Nanobody variants against a KH domain-containing protein from an Acidimicrobiaceae bacterium

The target is a KH domain-containing protein from an Acidimicrobiaceae bacterium; the sequence used may be one domain of it.

Target sequence: MSDEQDFNTVEPEPTQAINLLTYLGHSMVSANEAVEVEWTRTGNTVKFTVYVPSADMGKVIGKGGRIANAIRTLVRVAGAKDGVETSVEFSEAR

Starting nanobody, numbered straight along the chain: QVQLVESGGGLVQTGGSLRLSCAASGRTSSVYSMGWFRQAPGKEREFVSSIRLRSGLTFYANSVKGRFTISRDNAKNTVYLQMNSLKAEDTAVYYCAAGTDRGVVGLTPGRADYWGQGTQVTVSS

The two are predicted to dock like this:
């Protein structure tokens, strides 16, 4: 029962994808702490969910989804550096 | 259950430095994020900084970037906040917080599962 008391357990995270997506989300919803990012990993795929306030959703999605698709492309490049495939979903903040 | 104990608060002059510590005990292997919030009298609690314990990724409020540094010592189950170039507006009670959801990247009041009792930081001229 020794390992439950210790921060020493380290597992790989998709660090570059996390960092990029968080930066992009906060940049687009400027000054707002309401943006949250969650991720789950299944095999070699990391699924991200970005929670965005309803008032800012249009900024993140863009006309015809152009902004969201650009974000997905950039996150895919970062994910390749992490050795993972990625998908990104945008949802309204809770 | 996780307990968080802050230390290192105190009175300091403008331009000075303080280092806060937050020691975690209990089921610390379930903690994925730790960080700091602060609350001045009559104001809402605000995010200061957080760190992902397994990767070391850090996040900062814009008001503290370049002045505050969050760090971890996983062997001691402790997180630190080095506060430099302190200003009067940094005066607040500083609360340590911990999140236990692996997939949650940041730390927000609604996603922090454990809180410390707080430590007072007072910055005077």
């Amino acid at each position: 029962m020794s390992d439950e008391q210790d921060f020493n357990t380290v597992e790989p995270e998709p660090t570059q994808a996390i960092n990029l997506l968080t930066y992009l989300g906060h940049s687009m919803v400027s000054a707002n702490e309401a943006v949250e990012v969650e991720w789950t990993r299944t095999g070699n795929t990391v699924k991200f969910t970005v929670y965005v306030p309803s008032a800012d959703m249009g900024k993140v999605i863009g006309k015809g989804g152009r902004i969201a698709n650009a974000i997905r492309t950039l996150v895919r490049v970062a994910g390749a550096k992490d050795g993972v495939e990625t998908s990104v979903e945008f949802s309204e903040a809770r | 259950q996780v307990q968080l104990v802050e230390s290192g608060g105190g009175l300091v002059q403008t331009g000075g430095s303080l280092r806060l510590s937050c020691a975690a005990s209990g089921r610390t292997s379930s903690v994925y994020s730790m960080g700091w919030f602060r609350q001045a009298p009559g104001k809402e609690r605000e995010f200061v900084s957080s760190i992902r314990l397994r990767s070391g990724l850090t996040f900062y409020a814009n008001s503290v970037k370049g002045r505050f540094t969050i760090s971890r010592d996983n062997a001691k189950n402790t997180v630190y906040l080095q506060m430099n170039s302190l200003k009067a507006e940094d005066t607040a009670v500083y609360y340590c917080a911990a999140g236990t959801d692996r997939g949650v990247v940041g730390l927000t009041p609604g996603r922090a599962d454990y809180w410390g009792q707080g430590t007072q930081v007072t910055v005077s001229s």

Every structure and outcome below was computed by a structure prediction model, not measured, and may not reflect real binding.

The first variant put glycine in place of Leu53 and isoleucine in place of Arg54, both in the second binding loop (CDR2), and lysine in place of Arg102 in the third (CDR3). Leu53 had no lasting contact with the target. Arg54 lay loosely near the target's Thr9, Val10 and Glu11, and Arg102 near its Glu11 and Trp39. The variant was inferior by the score, so the starting design remained the incumbent. The model placed it without confidence, and the old contacts were too slight to say which change mattered.

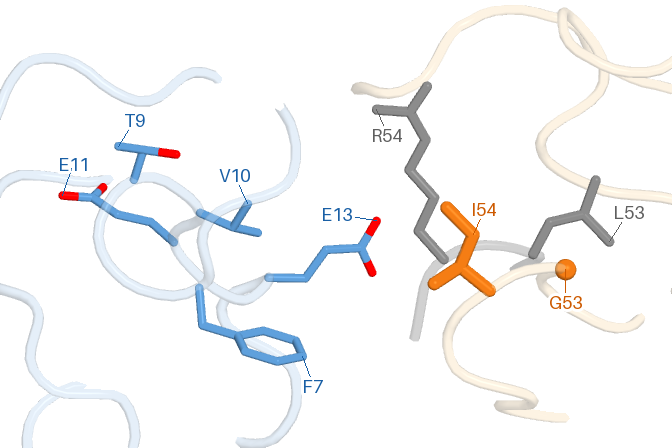
Isoleucine in place of Arg54 and glycine in place of Leu53, near target residues Phe7, Thr9, Val10, Glu11 and Glu13; old side chains are gray, new ones orange and the target's blue. Dashes in these pictures mark polar contacts in a single prediction; some don't hold up in repeat predictions, and the text doesn't count them.

Next came a single change in CDR3, tyrosine in place of Arg111. The arginine formed salt bridges with Glu36 and Glu38 on a target strand, although the target's Arg94, of like charge, was close by. The change was predicted to destabilize the complex severely, and the incumbent stayed. No reliable placement emerged. Tyrosine has no positive charge to pair with the two glutamates, which is the likely reason.

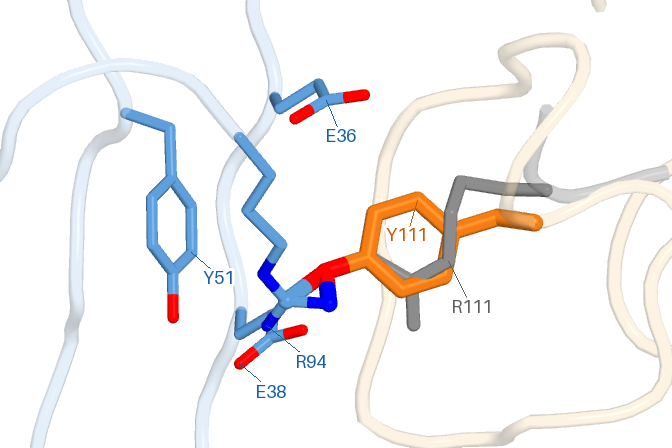
Tyrosine in place of Arg111, near target residues Glu36, Glu38, Tyr51 and Arg94.

The third variant combined leucine in place of Ser29 in the first loop (CDR1), asparagine in place of Leu53, and glutamate in place of Gly103 in CDR3. Only Gly103 had a lasting contact, a hydrogen bond between its backbone and that of the target's Trp39. The variant scored far below the incumbent, which was kept. Its binding pose was uncertain, and with three changes made together the blame could not be assigned.

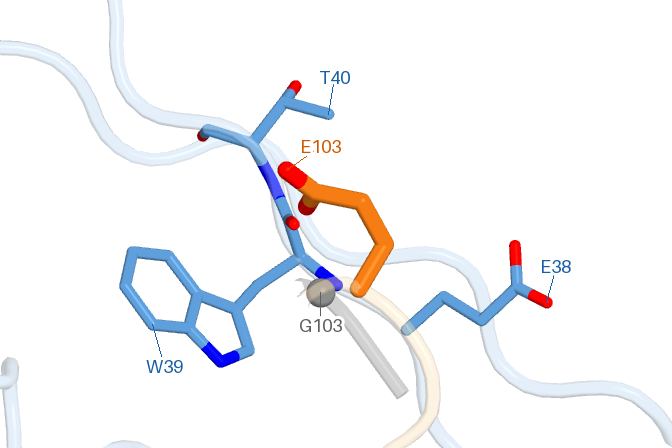
Glutamate in place of Gly103, with the variant laid onto the earlier design's pose, near target residues Glu38, Trp39 and Thr40.

Another triple variant had tyrosine in place of Arg52, methionine in place of Arg102 and leucine in place of Val104. Arg52, in CDR2, made a salt bridge with Glu13 in a target loop; Arg102 made only glancing contact with Glu11 and Trp39; Val104 packed against Glu38. By the score this was much inferior, and the incumbent was unchanged. The model gave no trustworthy contacts for the new residues, so their separate effects remained unknown.

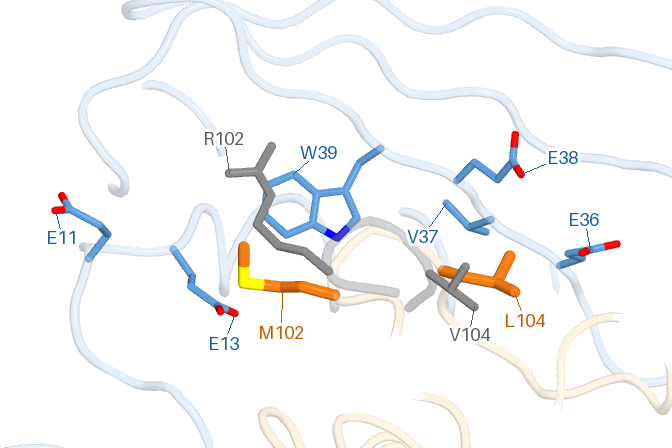
Methionine in place of Arg102 and leucine in place of Val104, near target residues Glu11, Glu13, Glu36, Val37, Glu38 and Trp39.

The next variant carried tyrosine in place of Thr28, histidine in place of Arg52 and isoleucine in place of Leu53. Of the three original residues, only Arg52 held the target, through its salt bridge with Glu13. The variant scored below the incumbent, which again stood. The predicted pose was too unsure to show what histidine did, and the contacts did not explain the loss.

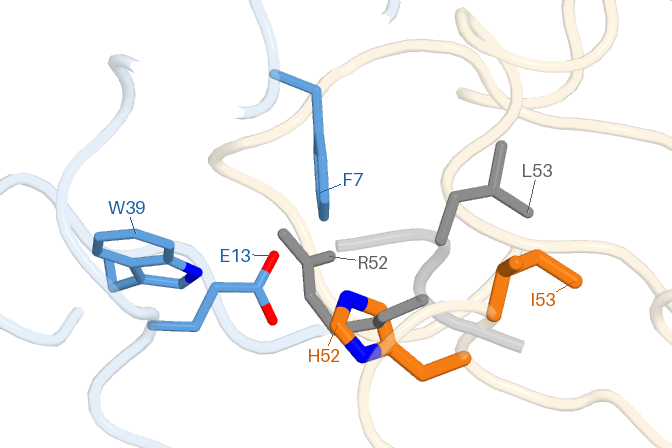
Histidine in place of Arg52 and isoleucine in place of Leu53, near target residues Phe7, Glu13 and Trp39.

Asparagine in place of Leu53 then returned alongside arginine in place of Leu57 and alanine in place of Arg111. Leu57, in CDR2, packed on Thr15 and Ile18 of a target helix, while Arg111 paired with Glu36 and Glu38. The combination was predicted to destabilize the complex strongly, leaving the incumbent in place. Its pose could not be trusted. Alanine, like tyrosine earlier, cannot supply the charge of Arg111, which probably contributed, though the other changes were not separated from it.

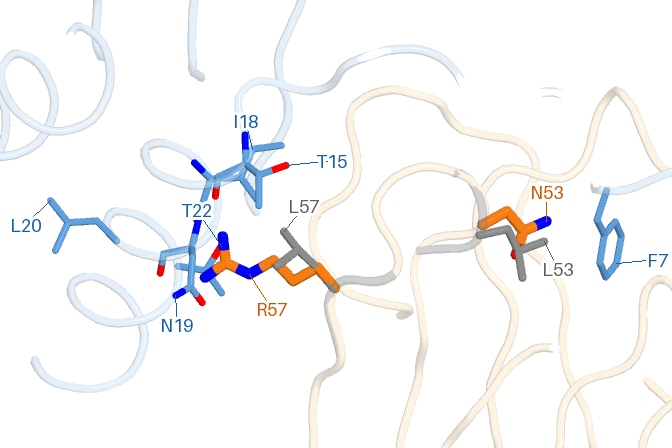
Arginine in place of Leu57 and asparagine in place of Leu53, with the variant laid onto the earlier design's pose, near target residues Phe7, Thr15, Ile18, Asn19, Leu20 and Thr22.

The seventh variant placed isoleucine in place of Val31, asparagine in place of Leu57 and aspartate in place of Pro109. Val31 and Pro109 had no steady contact; Leu57 packed on the target's Thr15 and Ile18. The score fell far below that of the incumbent, which was retained. No dependable interface was predicted, and nothing in the contacts singled out one change.

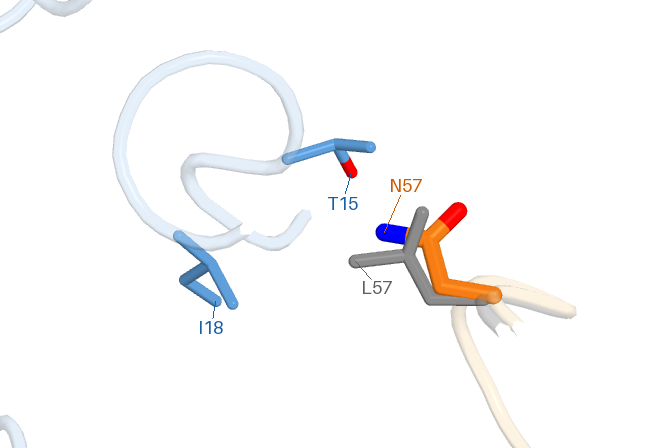
Asparagine in place of Leu57, with the variant laid onto the earlier design's pose, near target residues Thr15 and Ile18.

Glutamate in place of Gly103 was then tried alone. The glycine's backbone was hydrogen-bonded to the backbone of the target's Trp39. This variant was inferior by the score, and the incumbent held. The new residue's position was not confidently resolved. An added negative charge close to the strand bearing Glu36 and Glu38 may have been unfavorable.

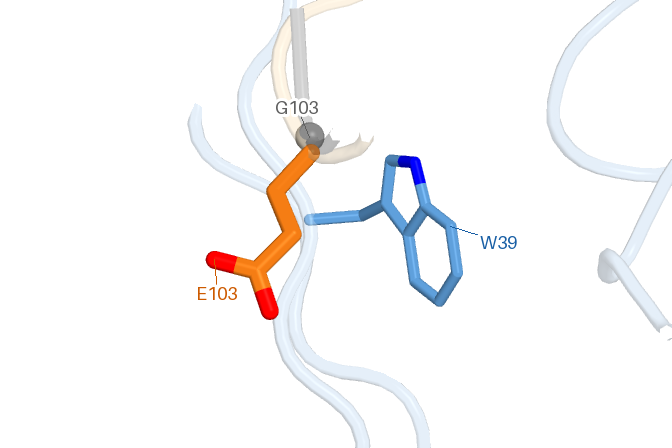
Glutamate in place of Gly103, near target residue Trp39.

Another single change put aspartate in place of Arg52, the residue that formed the salt bridge with the target's Glu13. It was predicted to stabilize the complex and became the incumbent. Asp52 itself made no steady contact, but the whole pose shifted. The binder's Tyr32 now packed on Asn8, Glu46 hydrogen-bonded to Asn32, and Phe47 packed on Ala34. In exchange, Leu57 lost Thr15 and Ile18, and Val105 lost Ile18. The gain therefore seems to have come from the new placement rather than from any contact of the aspartate.

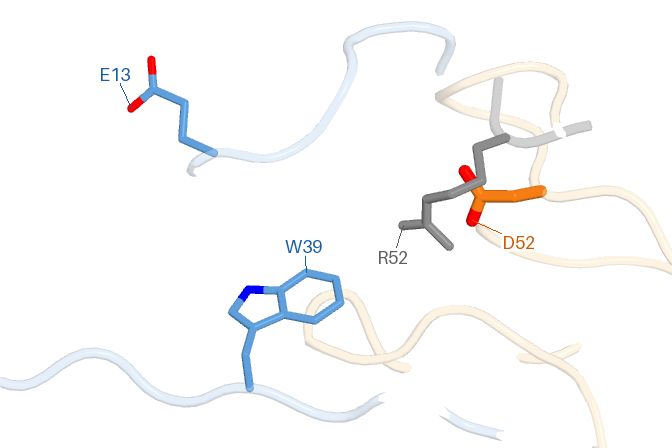
Aspartate in place of Arg52, near target residues Glu13 and Trp39.

On this design, three changes were made in CDR3: asparagine in place of Gly103, proline in place of Gly106 and glutamate in place of Pro109. Gly103 had its backbone bond to Trp39, Gly106 lay loosely by Val35 and Glu36, and Pro109 touched nothing steadily. The variant was superior by the score and became the incumbent. Asn103 kept the backbone bond, and its side chain now hydrogen-bonded to and packed on Trp39. Pro106 packed on the target's His26, and Glu109 stayed free. Elsewhere, Arg54 gained a salt bridge with Glu11 and Tyr32 a hydrogen bond to Asn8, while Glu46 and Phe47 lost their contacts. Asparagine's polar side chain probably helped by reaching Trp39, but the three changes share the credit.

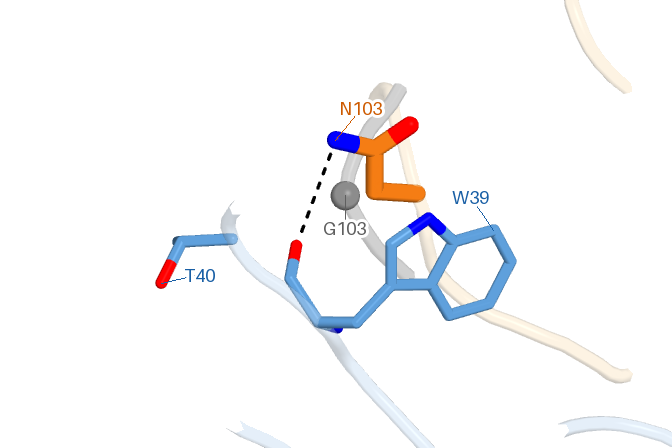
Asparagine in place of Gly103, near target residues Trp39 and Thr40.

The following variant had phenylalanine in place of Ser29, arginine in place of Asp52 and leucine in place of Pro106. Ser29 brushed Asp3, Asp6 and Asn8 of the target, Asp52 sat near the like-charged Glu13, and Pro106 packed on His26. It scored far below the incumbent, which was carried forward. The model could not place it firmly, and the contacts did not reveal why.

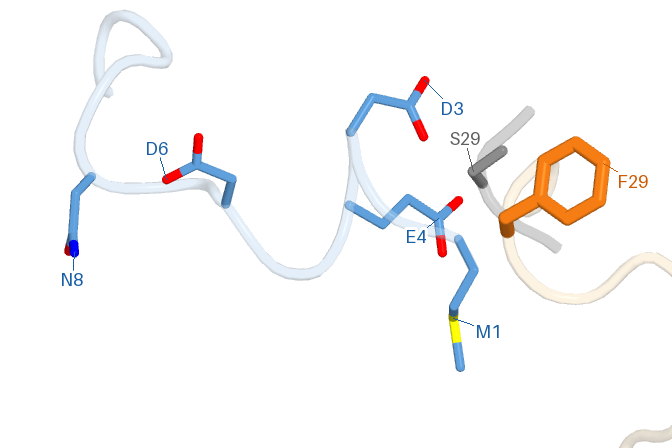
Phenylalanine in place of Ser29, near target residues Met1, Asp3, Glu4, Asp6 and Asn8.

Arginine in place of Asp52 was next tested by itself, again at the spot near the target's Glu13. The change was predicted to destabilize the complex greatly, so Asp52 stayed in the incumbent. Arg52 did form a salt bridge with Glu13, but the pose shifted: Ala24 lost its packing on Phe7, and Tyr32 lost both contacts with Asn8. The recovered charge pair apparently did not make up for the altered placement.

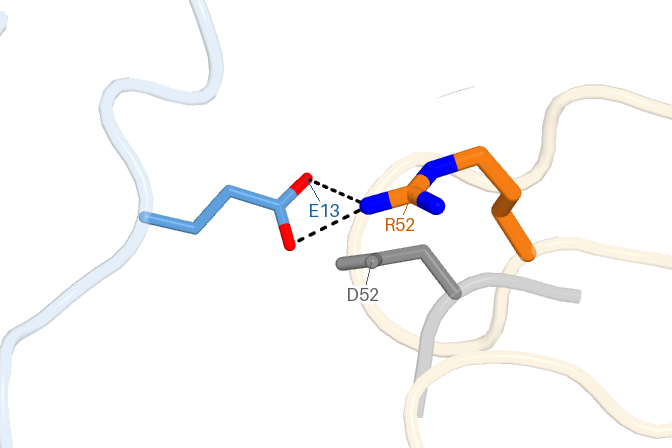
Arginine in place of Asp52, near target residue Glu13.

A further variant combined arginine in place of Tyr32, methionine in place of Leu57 and aspartate in place of Asn103. Tyr32 packed on and hydrogen-bonded to Asn8; Leu57 packed on Thr15, Ile18 and Asn19; Asn103 held Trp39 through both backbone and side chain. This was much inferior by the score, and the incumbent remained. No confident contacts were predicted. Aspartate's negative charge near the acidic strand may have hurt, but it was not isolated.

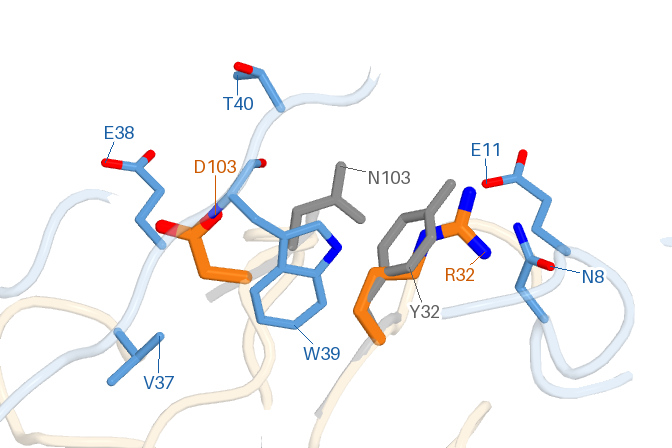
Aspartate in place of Asn103 and arginine in place of Tyr32, with the variant laid onto the earlier design's pose, near target residues Asn8, Glu11, Val37, Glu38, Trp39 and Thr40.

Tyrosine in place of Met34, asparagine in place of Leu53 and tyrosine in place of Val104 followed. Met34 and Leu53 both packed on the target's Phe7, and Val104 on Glu38. The variant scored far below the incumbent, which did not change. Tyr104 kept its packing on Glu38 and added a hydrogen bond, but Tyr34 and Asn53 had no steady contact. The pose moved, and Ala24 and Thr28 also lost Phe7. Lost packing around that aromatic residue probably outweighed the new bond.

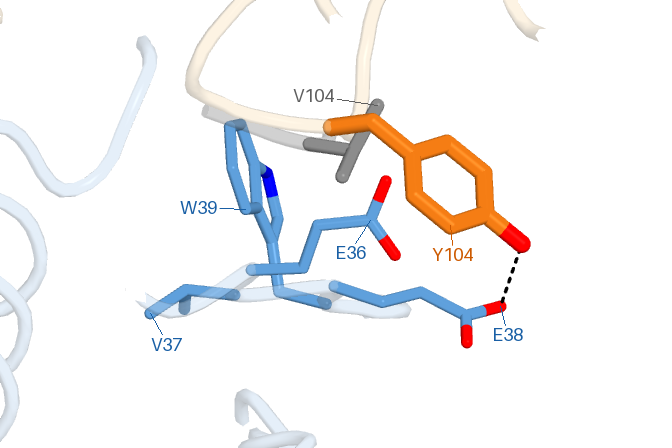
Tyrosine in place of Val104, near target residues Glu36, Val37, Glu38 and Trp39.

Then came leucine in place of Ser29, arginine in place of Tyr32 and leucine in place of Pro106. The old residues respectively grazed Asp3, Asp6 and Asn8, bound Asn8, and packed on His26. The complex was predicted to be heavily destabilized, and the incumbent persisted. Without a reliable pose, the result could not be traced to any one residue.

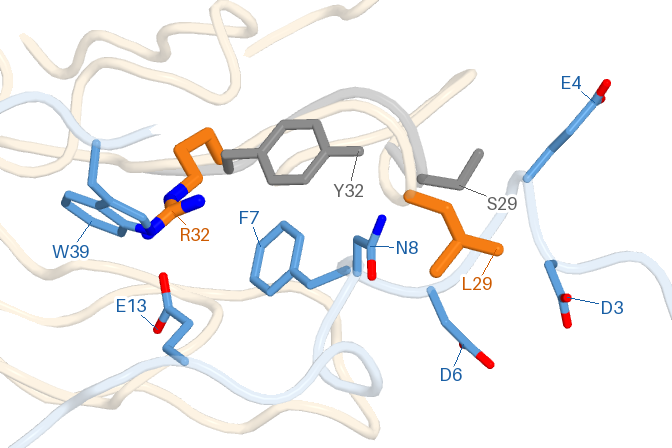
Leucine in place of Ser29 and arginine in place of Tyr32, with the variant laid onto the earlier design's pose, near target residues Asp3, Glu4, Asp6, Phe7, Asn8, Glu13 and Trp39.

Another variant paired arginine in place of Asp52 with asparagine in place of Leu57 and serine in place of Asn103. These positions faced, in turn, Glu13, the helix residues Thr15, Ile18 and Asn19, and Trp39. It was far inferior by the score, and the incumbent was kept. The interface was not confidently modelled. Serine is shorter than asparagine and may have held Trp39 less well, though the other changes confound this.

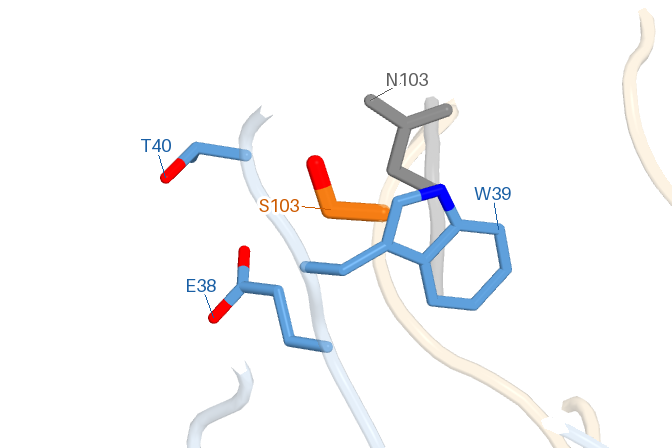
Serine in place of Asn103, with the variant laid onto the earlier design's pose, near target residues Glu38, Trp39 and Thr40.

The same arginine in place of Asp52 and asparagine in place of Leu57 were then joined by alanine in place of Asp101, with Asn103 left intact. Asp101 had no steady contact; Asp52 lay near Glu13, and Leu57 packed on Thr15, Ile18 and Asn19. The variant scored above the incumbent and replaced it. Arg52 formed a salt bridge with Glu13 and packed on Trp39, and Asn57 hydrogen-bonded to Asn19. Val104 also packed on Glu36, and Arg111 gained a salt bridge with Glu38, while Tyr32 lost Asn8 and Arg54 lost Glu13. The new polar and charged pairings plausibly helped together; no single change can be credited.

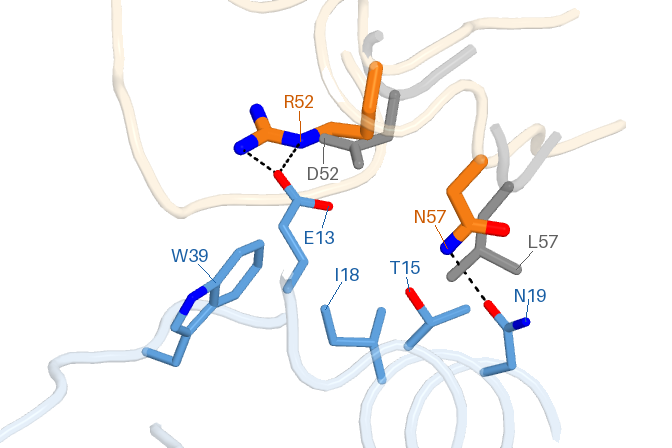
Asparagine in place of Leu57 and arginine in place of Asp52, near target residues Glu13, Thr15, Ile18, Asn19 and Trp39.

This last variant was the best overall, with a confidently predicted interface and a score far above the starting design's.

Final nanobody: QVQLVESGGGLVQTGGSLRLSCAASGRTSSVYSMGWFRQAPGKEREFVSSIRLRSGNTFYANSVKGRFTISRDNAKNTVYLQMNSLKAEDTAVYYCAAGTARNVVPLTEGRADYWGQGTQVTVSS

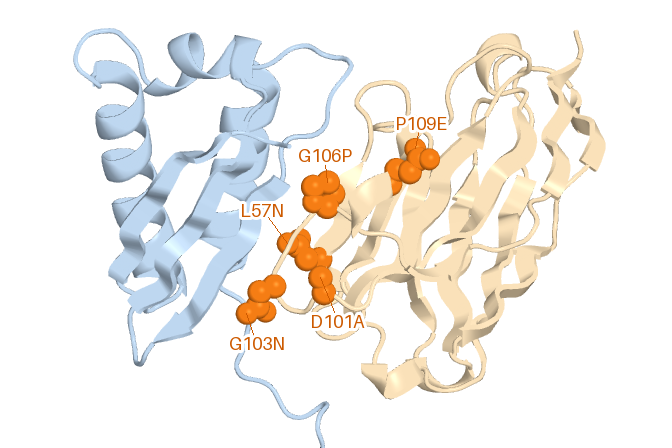
The whole final complex, with the target pale blue, the binder pale orange and the side chains that differ from the start shown as orange spheres.

What the predictions favor in a binder for this target is, first, positive charge facing the acidic strand. Arg111 pairs with Glu36 and Glu38; tyrosine alone there was much worse, and alanine failed in company. Beside it, position 103 favors a residue that keeps the backbone bond to Trp39, with asparagine adding side-chain contacts. Glutamate alone was worse, while aspartate and serine appeared only in failed combinations, so acids look best avoided and serine remains doubtful. Val104 and Val105 line the same strand, and Thr108 adds a hydrogen bond to Glu36. Leucine and tyrosine at 104 both failed, but never alone.

In CDR2, Ser55 hydrogen-bonds to Glu13 and Phe59 packs on Ile18 and Thr22. Positions 52 and 57 depend on their surroundings. Arginine at 52 suits Glu13 by charge, yet it was much worse when restored alone and succeeded only alongside Asn57 and Ala101. Asparagine at 57 can bond to Asn19, but it also appeared in two failed combinations. Such changes are best judged together and by the whole pose, since one extra salt bridge did not guarantee a better predicted complex.